The target was probable head completion protein 1.

Target sequence: MIFSQVTLQVEKTVKKKNGAEDNVIKPITLPAVKQRISQSRLDEFSMIGLGKNVRYELNGIGEMEDLIFNYFLDEKGETFKRTTWERNPKNNKMILEGLVSNGI

Starting antibody Fv, with heavy (H:) and light (L:) chains each numbered sequentially: VH: QITLKESGPTLVKPTQTLTLTCTVSGFSLTKYAVHWIRQPPGKALEWLGVIYGDGFKYYNAAFMSRLTITKDNSKNQVVLTMNNMDPVDTATYYCARQKNFFIPFAYWGQGTLVTVSS VL: DIQMTQSPSSLSASVGDRVTITCKASQDISENLAWYQQKPGKAPKLLIYDANQRFTGVPDRFSGSGYGTDFTFTISSLQPEDIATYFCQQDYKLPWTFGQGTKLEIK

Folding the sequences together gives this model.
Amino acid sequence: MIFSQVTLQVEKTVKKKNGAEDNVIKPITLPAVKQRISQSRLDEFSMIGLGKNVRYELNGIGEMEDLIFNYFLDEKGETFKRTTWERNPKNNKMILEGLVSNGI
Amino acid sequence: QITLKESGPTLVKPTQTLTLTCTVSGFSLTKYAVHWIRQPPGKALEWLGVIYGDGFKYYNAAFMSRLTITKDNSKNQVVLTMNNMDPVDTATYYCARQKNFFIPFAYWGQGTLVTVSS
Amino acid sequence: DIQMTQSPSSLSASVGDRVTITCKASQDISENLAWYQQKPGKAPKLLIYDANQRFTGVPDRFSGSGYGTDFTFTISSLQPEDIATYFCQQDYKLPWTFGQGTKLEIK
């Protein structure tokens, strides 16, 4: 169990004066526990050519699953493309998974 | 109405353990995190740590060896415990809550001054 | 940890003056910068979040700007009730950190 933090690149829609919509990124930093990814899931990623991946468990607060983001940073600032963002019904925590991203 | 209020001793001797209680109202401790922040006289605020709705805790590394944050959801209480107090720990201690994920500390307790001296 | 350096540490100005306070982060924090007002014996009061967004109920004379490492807080026309200490805070990375404050006084 590794106590860490992640920074979600949350997408927010704002309205301009002319009624048009614009998307902005709001970095939201949350504590996270870095998890082990099972060997069978790692093998699945390898078979379909997916690269380096990470899994985190985050504490549930508010309506966390409604946050919209495609990318997150680890504690070292490395960018990951989100592949999973879902609530674990057993413990009510969020599951976050991602693949390393190199210049999206 | 969202409120937070700190209570506990105002004078602590060096080496003793400080215990402060934050009593909250107007929101559920199962839904919102509560943070502890202190301010030494005339100095910057220092973030100490947080306890989340599910009980997960995250501490500032500078204090983590002697800091504990706990809560009782049914009593609406969050408890700060800090061991081995020193005169440099003299400060006003606040509990605080974000408004939401996007907006930082909109709700603060009134603060309680804790003096550490012989 | 991200260090927040605020300047000036104290400031005297007249009613009606434009007041400017700056805050510099030791690394890029995007727009994750808040400004607080604190009067003696009171808890801080949130004024600005996301560098330039005015919190509910905050008068229009308070504004903020900046992105990345350099941030500015402005009071466009100083009022007598604005005597306080003002702090910046980053909320980009834990532990969250605060500037040392700027004590504002009326001449």

None of these binders was made or tested; all structures and binding effects were computed predictions.

## Round 1: H:Gly53

With phenylalanine in place of H:Gly53, the Fv was predicted to be a poorer binder than the starting design, the first reference. This CDR-H2 glycine had only grazed target Ile61. The variant could not be placed confidently, so crowding by the ring was only a possible explanation.

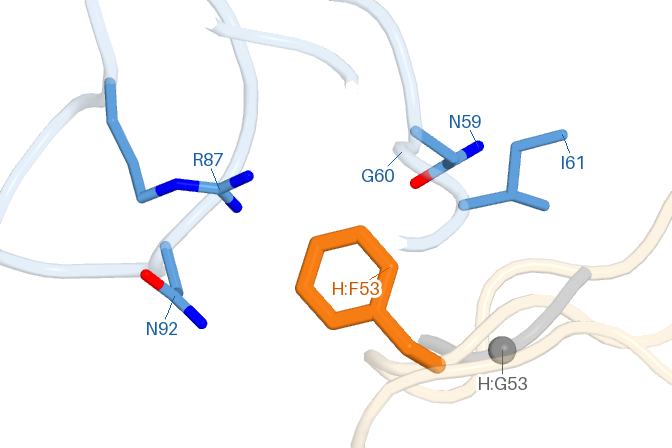
Phenylalanine (orange) in place of H:Gly53 (gray), with target Asn59, Gly60 and Ile61 (blue). Here and below, any dashes link polar atoms that lie close in one sampled model; only those that persist from model to model count as bonds in the text.

## Round 2: L:Glu31

Next to the reference, the variant with serine in place of L:Glu31 was predicted to bind better. The CDR-L1 glutamate had merely brushed target Ile25 and Lys26, serine made no lasting contact, and H:Tyr52 lost its packing against target Asn59. These contacts did not explain the gain. The variant became the reference.

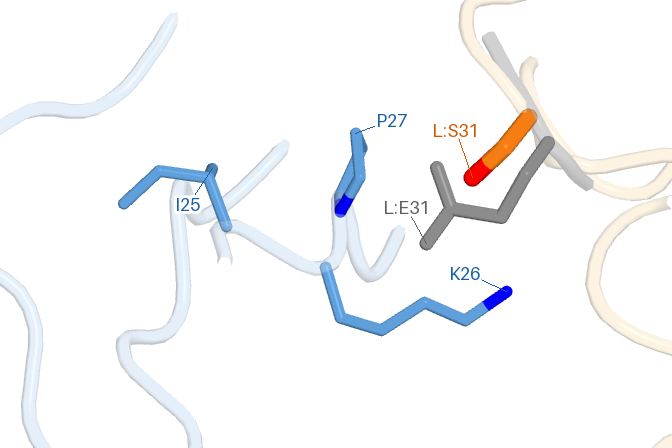
Serine in place of L:Glu31, with target Ile25, Lys26 and Pro27.

## Round 3: L:Asn32

With isoleucine in place of L:Asn32, the modelled Fv appeared to bind far less tightly. The CDR-L1 asparagine had rested against target Pro27 and hydrogen-bonded to its backbone. No reliable structure emerged, but isoleucine's side chain cannot form that bond, which probably mattered.

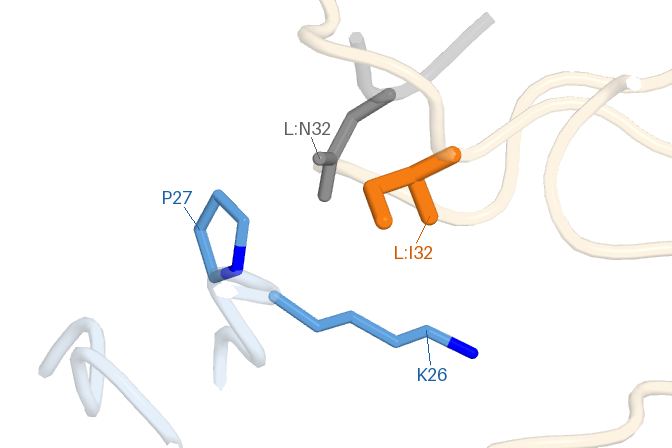
Isoleucine in place of L:Asn32, with target Lys26 and Pro27.

## Round 4: L:Leu94

For aspartate in place of L:Leu94, the prediction was this: much worse binding. The CDR-L3 leucine had lain against target Thr29 and Pro31, its backbone hydrogen-bonded to target Gln5. Aspartate's placement was uncertain; a short, charged group presumably suited this largely nonpolar contact poorly.

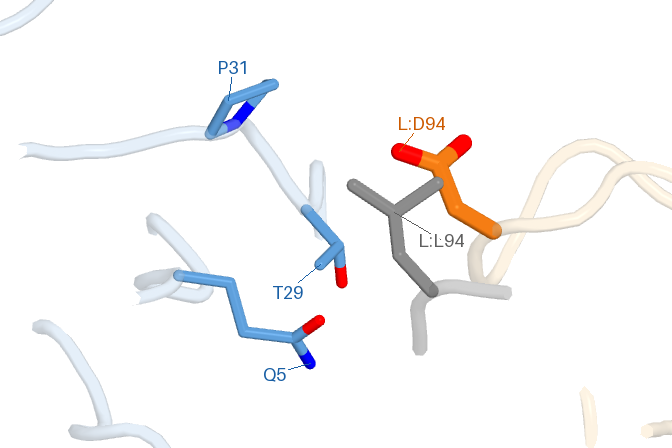
Aspartate in place of L:Leu94, with target Gln5, Thr29 and Pro31.

## Round 5: H:Tyr58

With lysine in place of H:Tyr58, the Fv was expected to be a far inferior binder. The CDR-H2 tyrosine had packed against target Pro31. Lysine's contacts could not be established, but a flexible, charged chain plausibly made a poor substitute for a flat ring against proline.

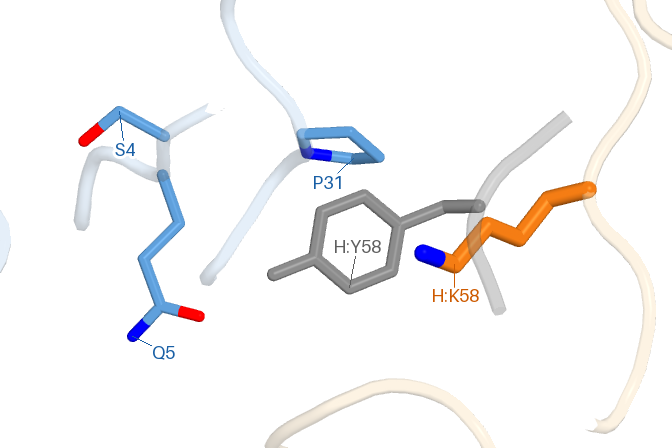
Lysine in place of H:Tyr58, with target Ser4, Gln5 and Pro31.

## Round 6: H:Asp54

Compared with the reference, the variant with glycine in place of H:Asp54 was predicted to bind worse. The aspartate had leaned on target Asn59. The variant gave no dependable geometry, though removing the side chain may have cost that contact or loosened CDR-H2.

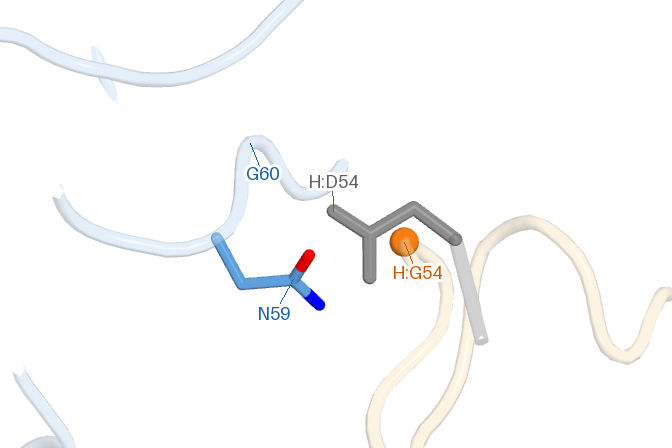
Glycine in place of H:Asp54, with target Asn59 and Gly60.

## Round 7: H:Phe56

With histidine in place of H:Phe56, computed binding appeared far weaker. This CDR-H2 phenylalanine had covered target Phe3, Pro31, Val33 and Asn59, a mostly hydrophobic patch. Histidine could not be positioned reliably, but its smaller, more polar ring probably matched that surface less well.

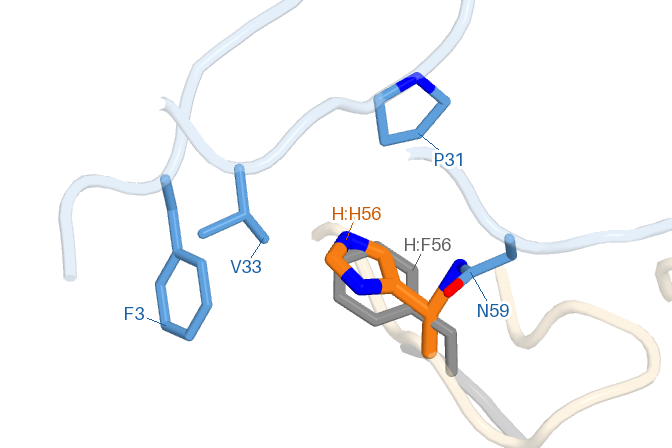
Histidine in place of H:Phe56, with target Phe3, Pro31, Val33 and Asn59.

## Round 8: H:Phe101

For leucine in place of H:Phe101, the verdict was better predicted binding. The CDR-H3 phenylalanine had touched target Leu30 and Met64; leucine kept Met64 and exchanged Leu30 for Leu67. H:Phe102 also reached target Leu67, and H:Tyr52 regained target Asn59. The smaller hydrophobic side chain may have let the loops settle more closely. This mutation was carried forward.

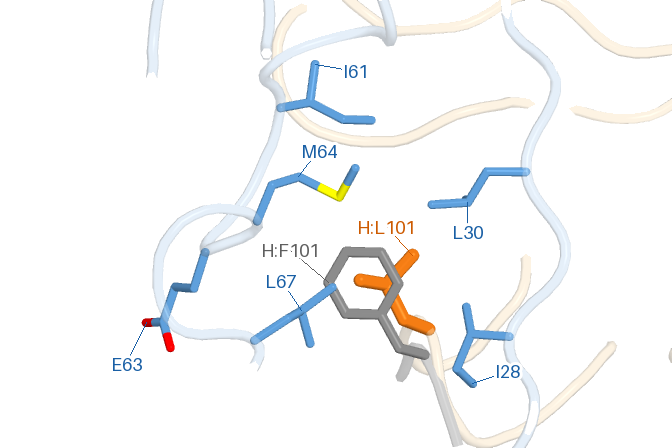
Leucine in place of H:Phe101, with target Leu30, Met64 and Leu67.

## Round 9: H:Gly53

With phenylalanine in place of H:Gly53, now in the updated reference, the Fv was again predicted to be an inferior binder. This time the ring lay against target Gly60 and Ile61, where glycine had scarcely reached Ile61. Extra contact did not help, perhaps because the loop needed glycine's small size or backbone freedom.

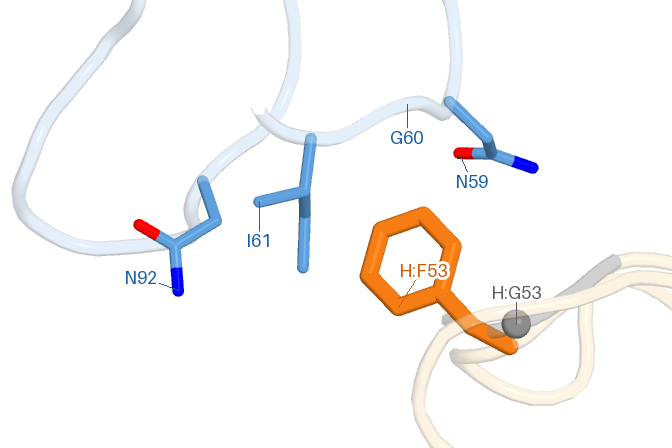
Phenylalanine in place of H:Gly53, with target Asn59, Gly60 and Ile61.

## Round 10: L:Asn32

Next to the reference, the variant with glutamine in place of L:Asn32 was predicted to bind far worse. Asparagine had hydrogen-bonded to target Lys26 and the backbone of Pro27, while packing against that proline. Glutamine, which had no trustworthy placement, carries the same amide one carbon farther out. Together with isoleucine, it suggested that both polarity and reach mattered.

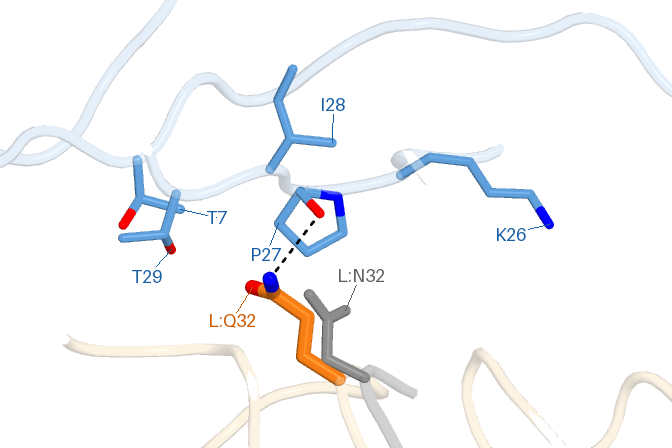
Glutamine in place of L:Asn32, with target Lys26, Pro27 and Ile28.

## Round 11: L:Leu94

With phenylalanine in place of L:Leu94, the modelled Fv appeared to bind more tightly. Phenylalanine retained the backbone hydrogen bond to target Gln5 and the packing against Gln5, Thr29 and Pro31, and added target Leu30. Its broader surface apparently outweighed two lost contacts, H:Phe102 with target Leu67 and L:Ser30 with target Pro27. This design became the reference.

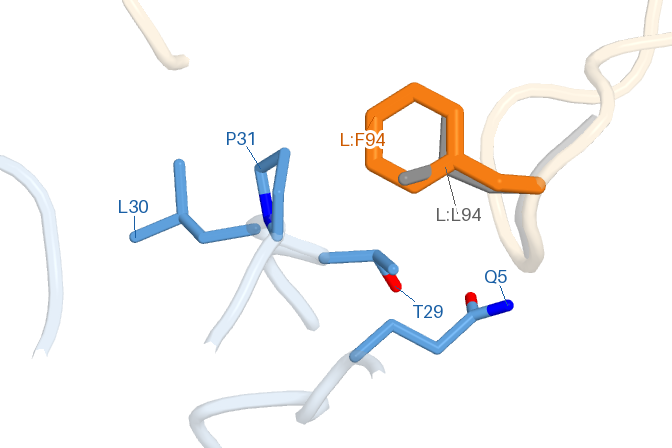
Phenylalanine in place of L:Leu94, with target Gln5, Thr29, Leu30 and Pro31.

## Round 12: H:Tyr58

For phenylalanine in place of H:Tyr58, the prediction came to this: about the same binding. The ring still met target Pro31 but lost Ser4, while contact with target Ile61 passed from H:Asp54 to H:Tyr52. Given the lysine result, the ring seemed more important than its hydroxyl. The reference kept tyrosine.

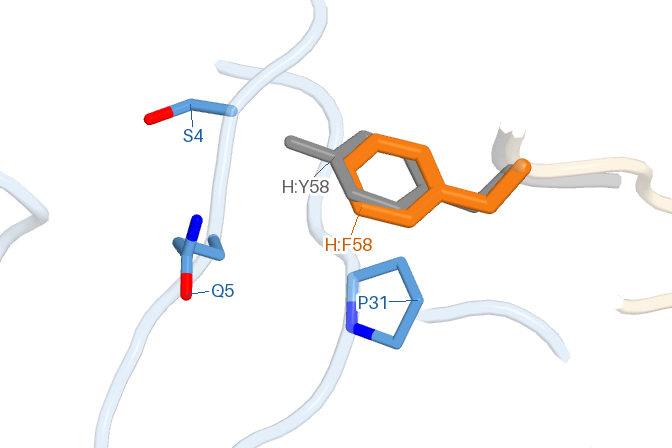
Phenylalanine in place of H:Tyr58, with target Ser4, Gln5 and Pro31.

## Round 13: L:Lys93

With histidine in place of L:Lys93, the Fv was expected to be a roughly equivalent binder. Both CDR-L3 residues hydrogen-bonded to the backbone of target Glu75. Histidine added packing against target Gln5, and H:Tyr52 reached target Ile61, but H:Asp54 lost a salt bridge to the target's own Lys93. These changes may have cancelled out, and the mutation was not kept.

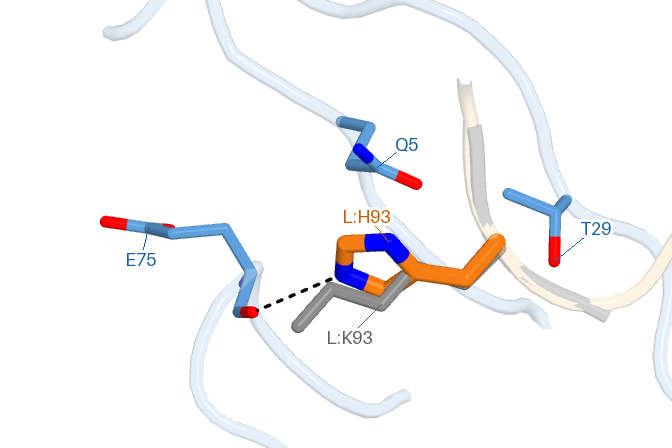
Histidine in place of L:Lys93, with target Gln5, Thr29 and Glu75.

## Round 14: H:Asp54

Against the reference, the variant with asparagine in place of H:Asp54 was predicted to bind worse. By now, aspartate touched target Asn59 and Ile61 and formed a salt bridge with target Lys93. Asparagine packed against and hydrogen-bonded to Asn59 but lost the other two partners. Since glycine had also fared worse, the negative charge probably contributed.

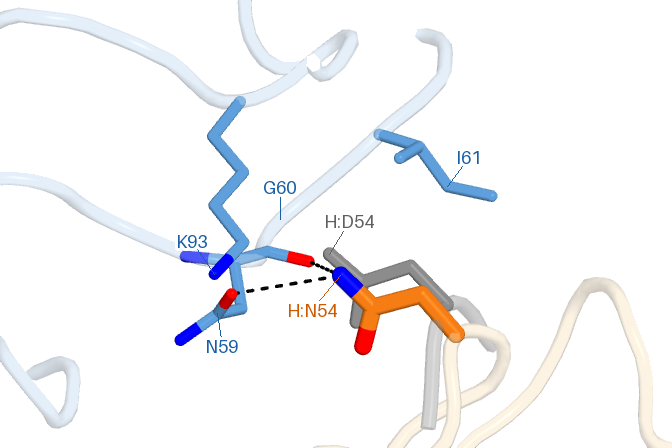
Asparagine in place of H:Asp54, with target Asn59, Ile61 and Lys93.

## Round 15: H:Tyr52

With valine in place of H:Tyr52, the modelled Fv appeared to bind about as tightly. Valine preserved this CDR-H2 position's contacts with target Pro31 and Asn59, suggesting that the ring was dispensable. H:Phe56 gained target Glu57, Leu58 and Lys93, while H:Leu101 lost target Leu67. The reference was unchanged.

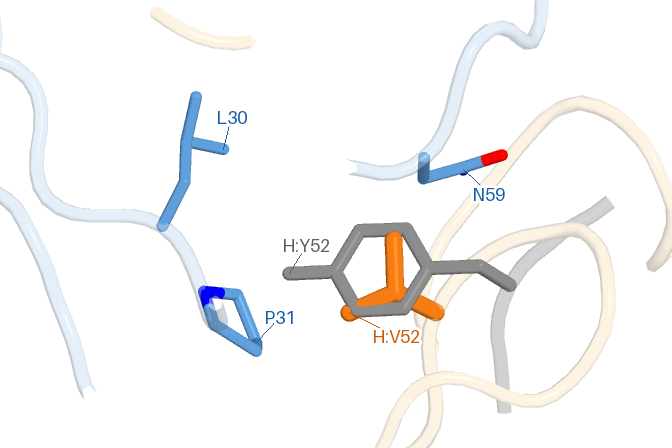
Valine in place of H:Tyr52, with target Leu30, Pro31 and Asn59.

## Round 16: L:Phe94

For valine in place of L:Phe94, the upshot was far worse predicted binding. Phenylalanine had spanned target Gln5, Thr29, Leu30 and Pro31. The variant's arrangement remained unresolved, but valine, like aspartate, was probably too short to cover a surface that leucine and phenylalanine could reach.

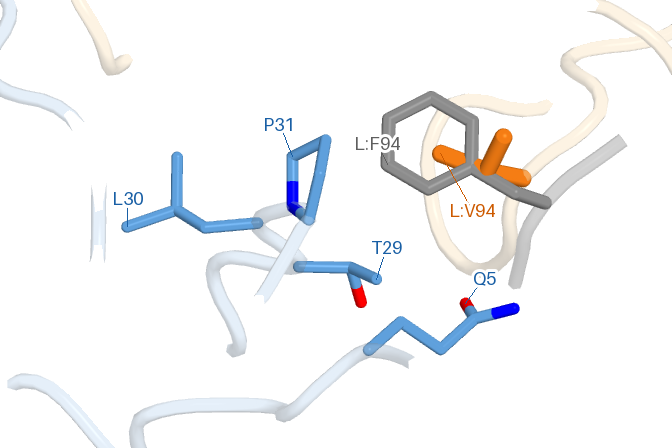
Valine in place of L:Phe94, with target Gln5, Thr29, Leu30 and Pro31.

## Round 17: H:Tyr52

With asparagine in place of H:Tyr52, the Fv was predicted to be a superior binder. Asparagine kept target Asn59 but released Pro31. H:Phe56 also left Pro31 and gained target Glu57 and Leu58, H:Lys31 reached target Ile61, and H:Leu101 lost target Leu67. Valine had produced some of these shifts without benefit, so asparagine's polarity or the new Ile61 contact may have made the difference. The mutation was kept.

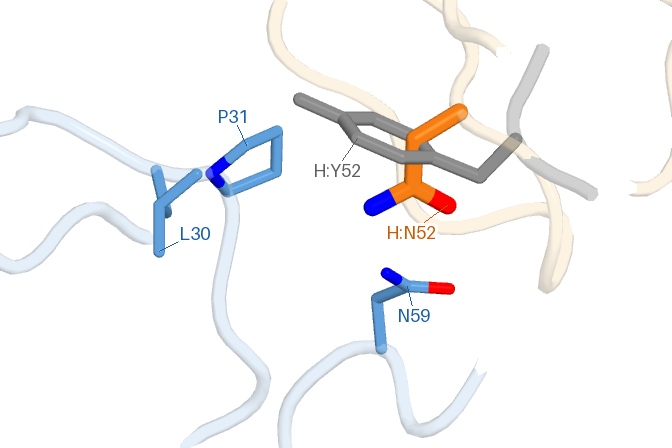
Asparagine in place of H:Tyr52, with target Leu30, Pro31 and Asn59.

## What the predictions favored

The best design combined L:Ser31, H:Leu101, L:Phe94 and H:Asn52. It was predicted to bind far better than the start, with a confidently modelled interface.

Final sequence: VH: QITLKESGPTLVKPTQTLTLTCTVSGFSLTKYAVHWIRQPPGKALEWLGVINGDGFKYYNAAFMSRLTITKDNSKNQVVLTMNNMDPVDTATYYCARQKNLFIPFAYWGQGTLVTVSS VL: DIQMTQSPSSLSASVGDRVTITCKASQDISSNLAWYQQKPGKAPKLLIYDANQRFTGVPDRFSGSGYGTDFTFTISSLQPEDIATYFCQQDYKFPWTFGQGTKLEIK

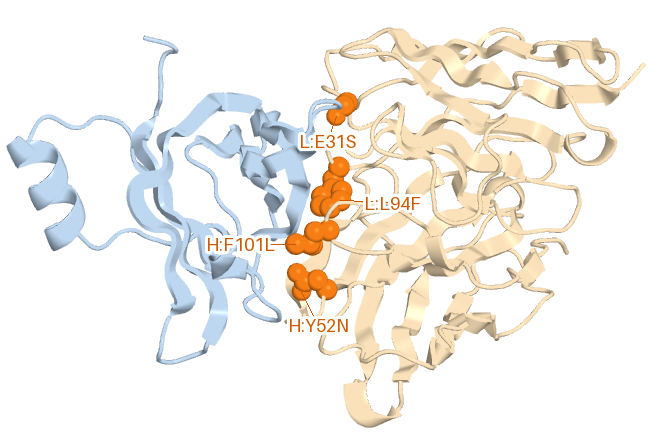
The final complex, with the target pale blue, the binder pale orange and the mutated side chains as orange spheres.

The predictions favored broad rings at three positions: H:Phe56 against target Phe3, Val33 and Glu57 to Asn59; L:Phe94 across target Gln5 and Thr29 to Pro31; and tyrosine or phenylalanine at H:58. Among polar residues, they favored L:Asn32, hydrogen-bonded to target Lys26 and Pro27, and H:Asp54 beside target Asn59 to Ile61, although its salt bridge was absent from the final model. H:Phe102 packed against target Val10, Lys12, Lys26 and Ile28, L:Asp50 paired with target Lys26, and L:Tyr92 met target Pro27 and Thr29, but none of these three was varied.

Smaller side chains were preferred elsewhere: asparagine at H:52, serine at L:31 and leucine at H:101, though the last two made no steady target contact in the final model. The predictions argued against bulk at H:53, loss of the acid at H:54, histidine at H:56, lysine at H:58, short side chains at L:94, and a longer or nonpolar replacement for L:Asn32.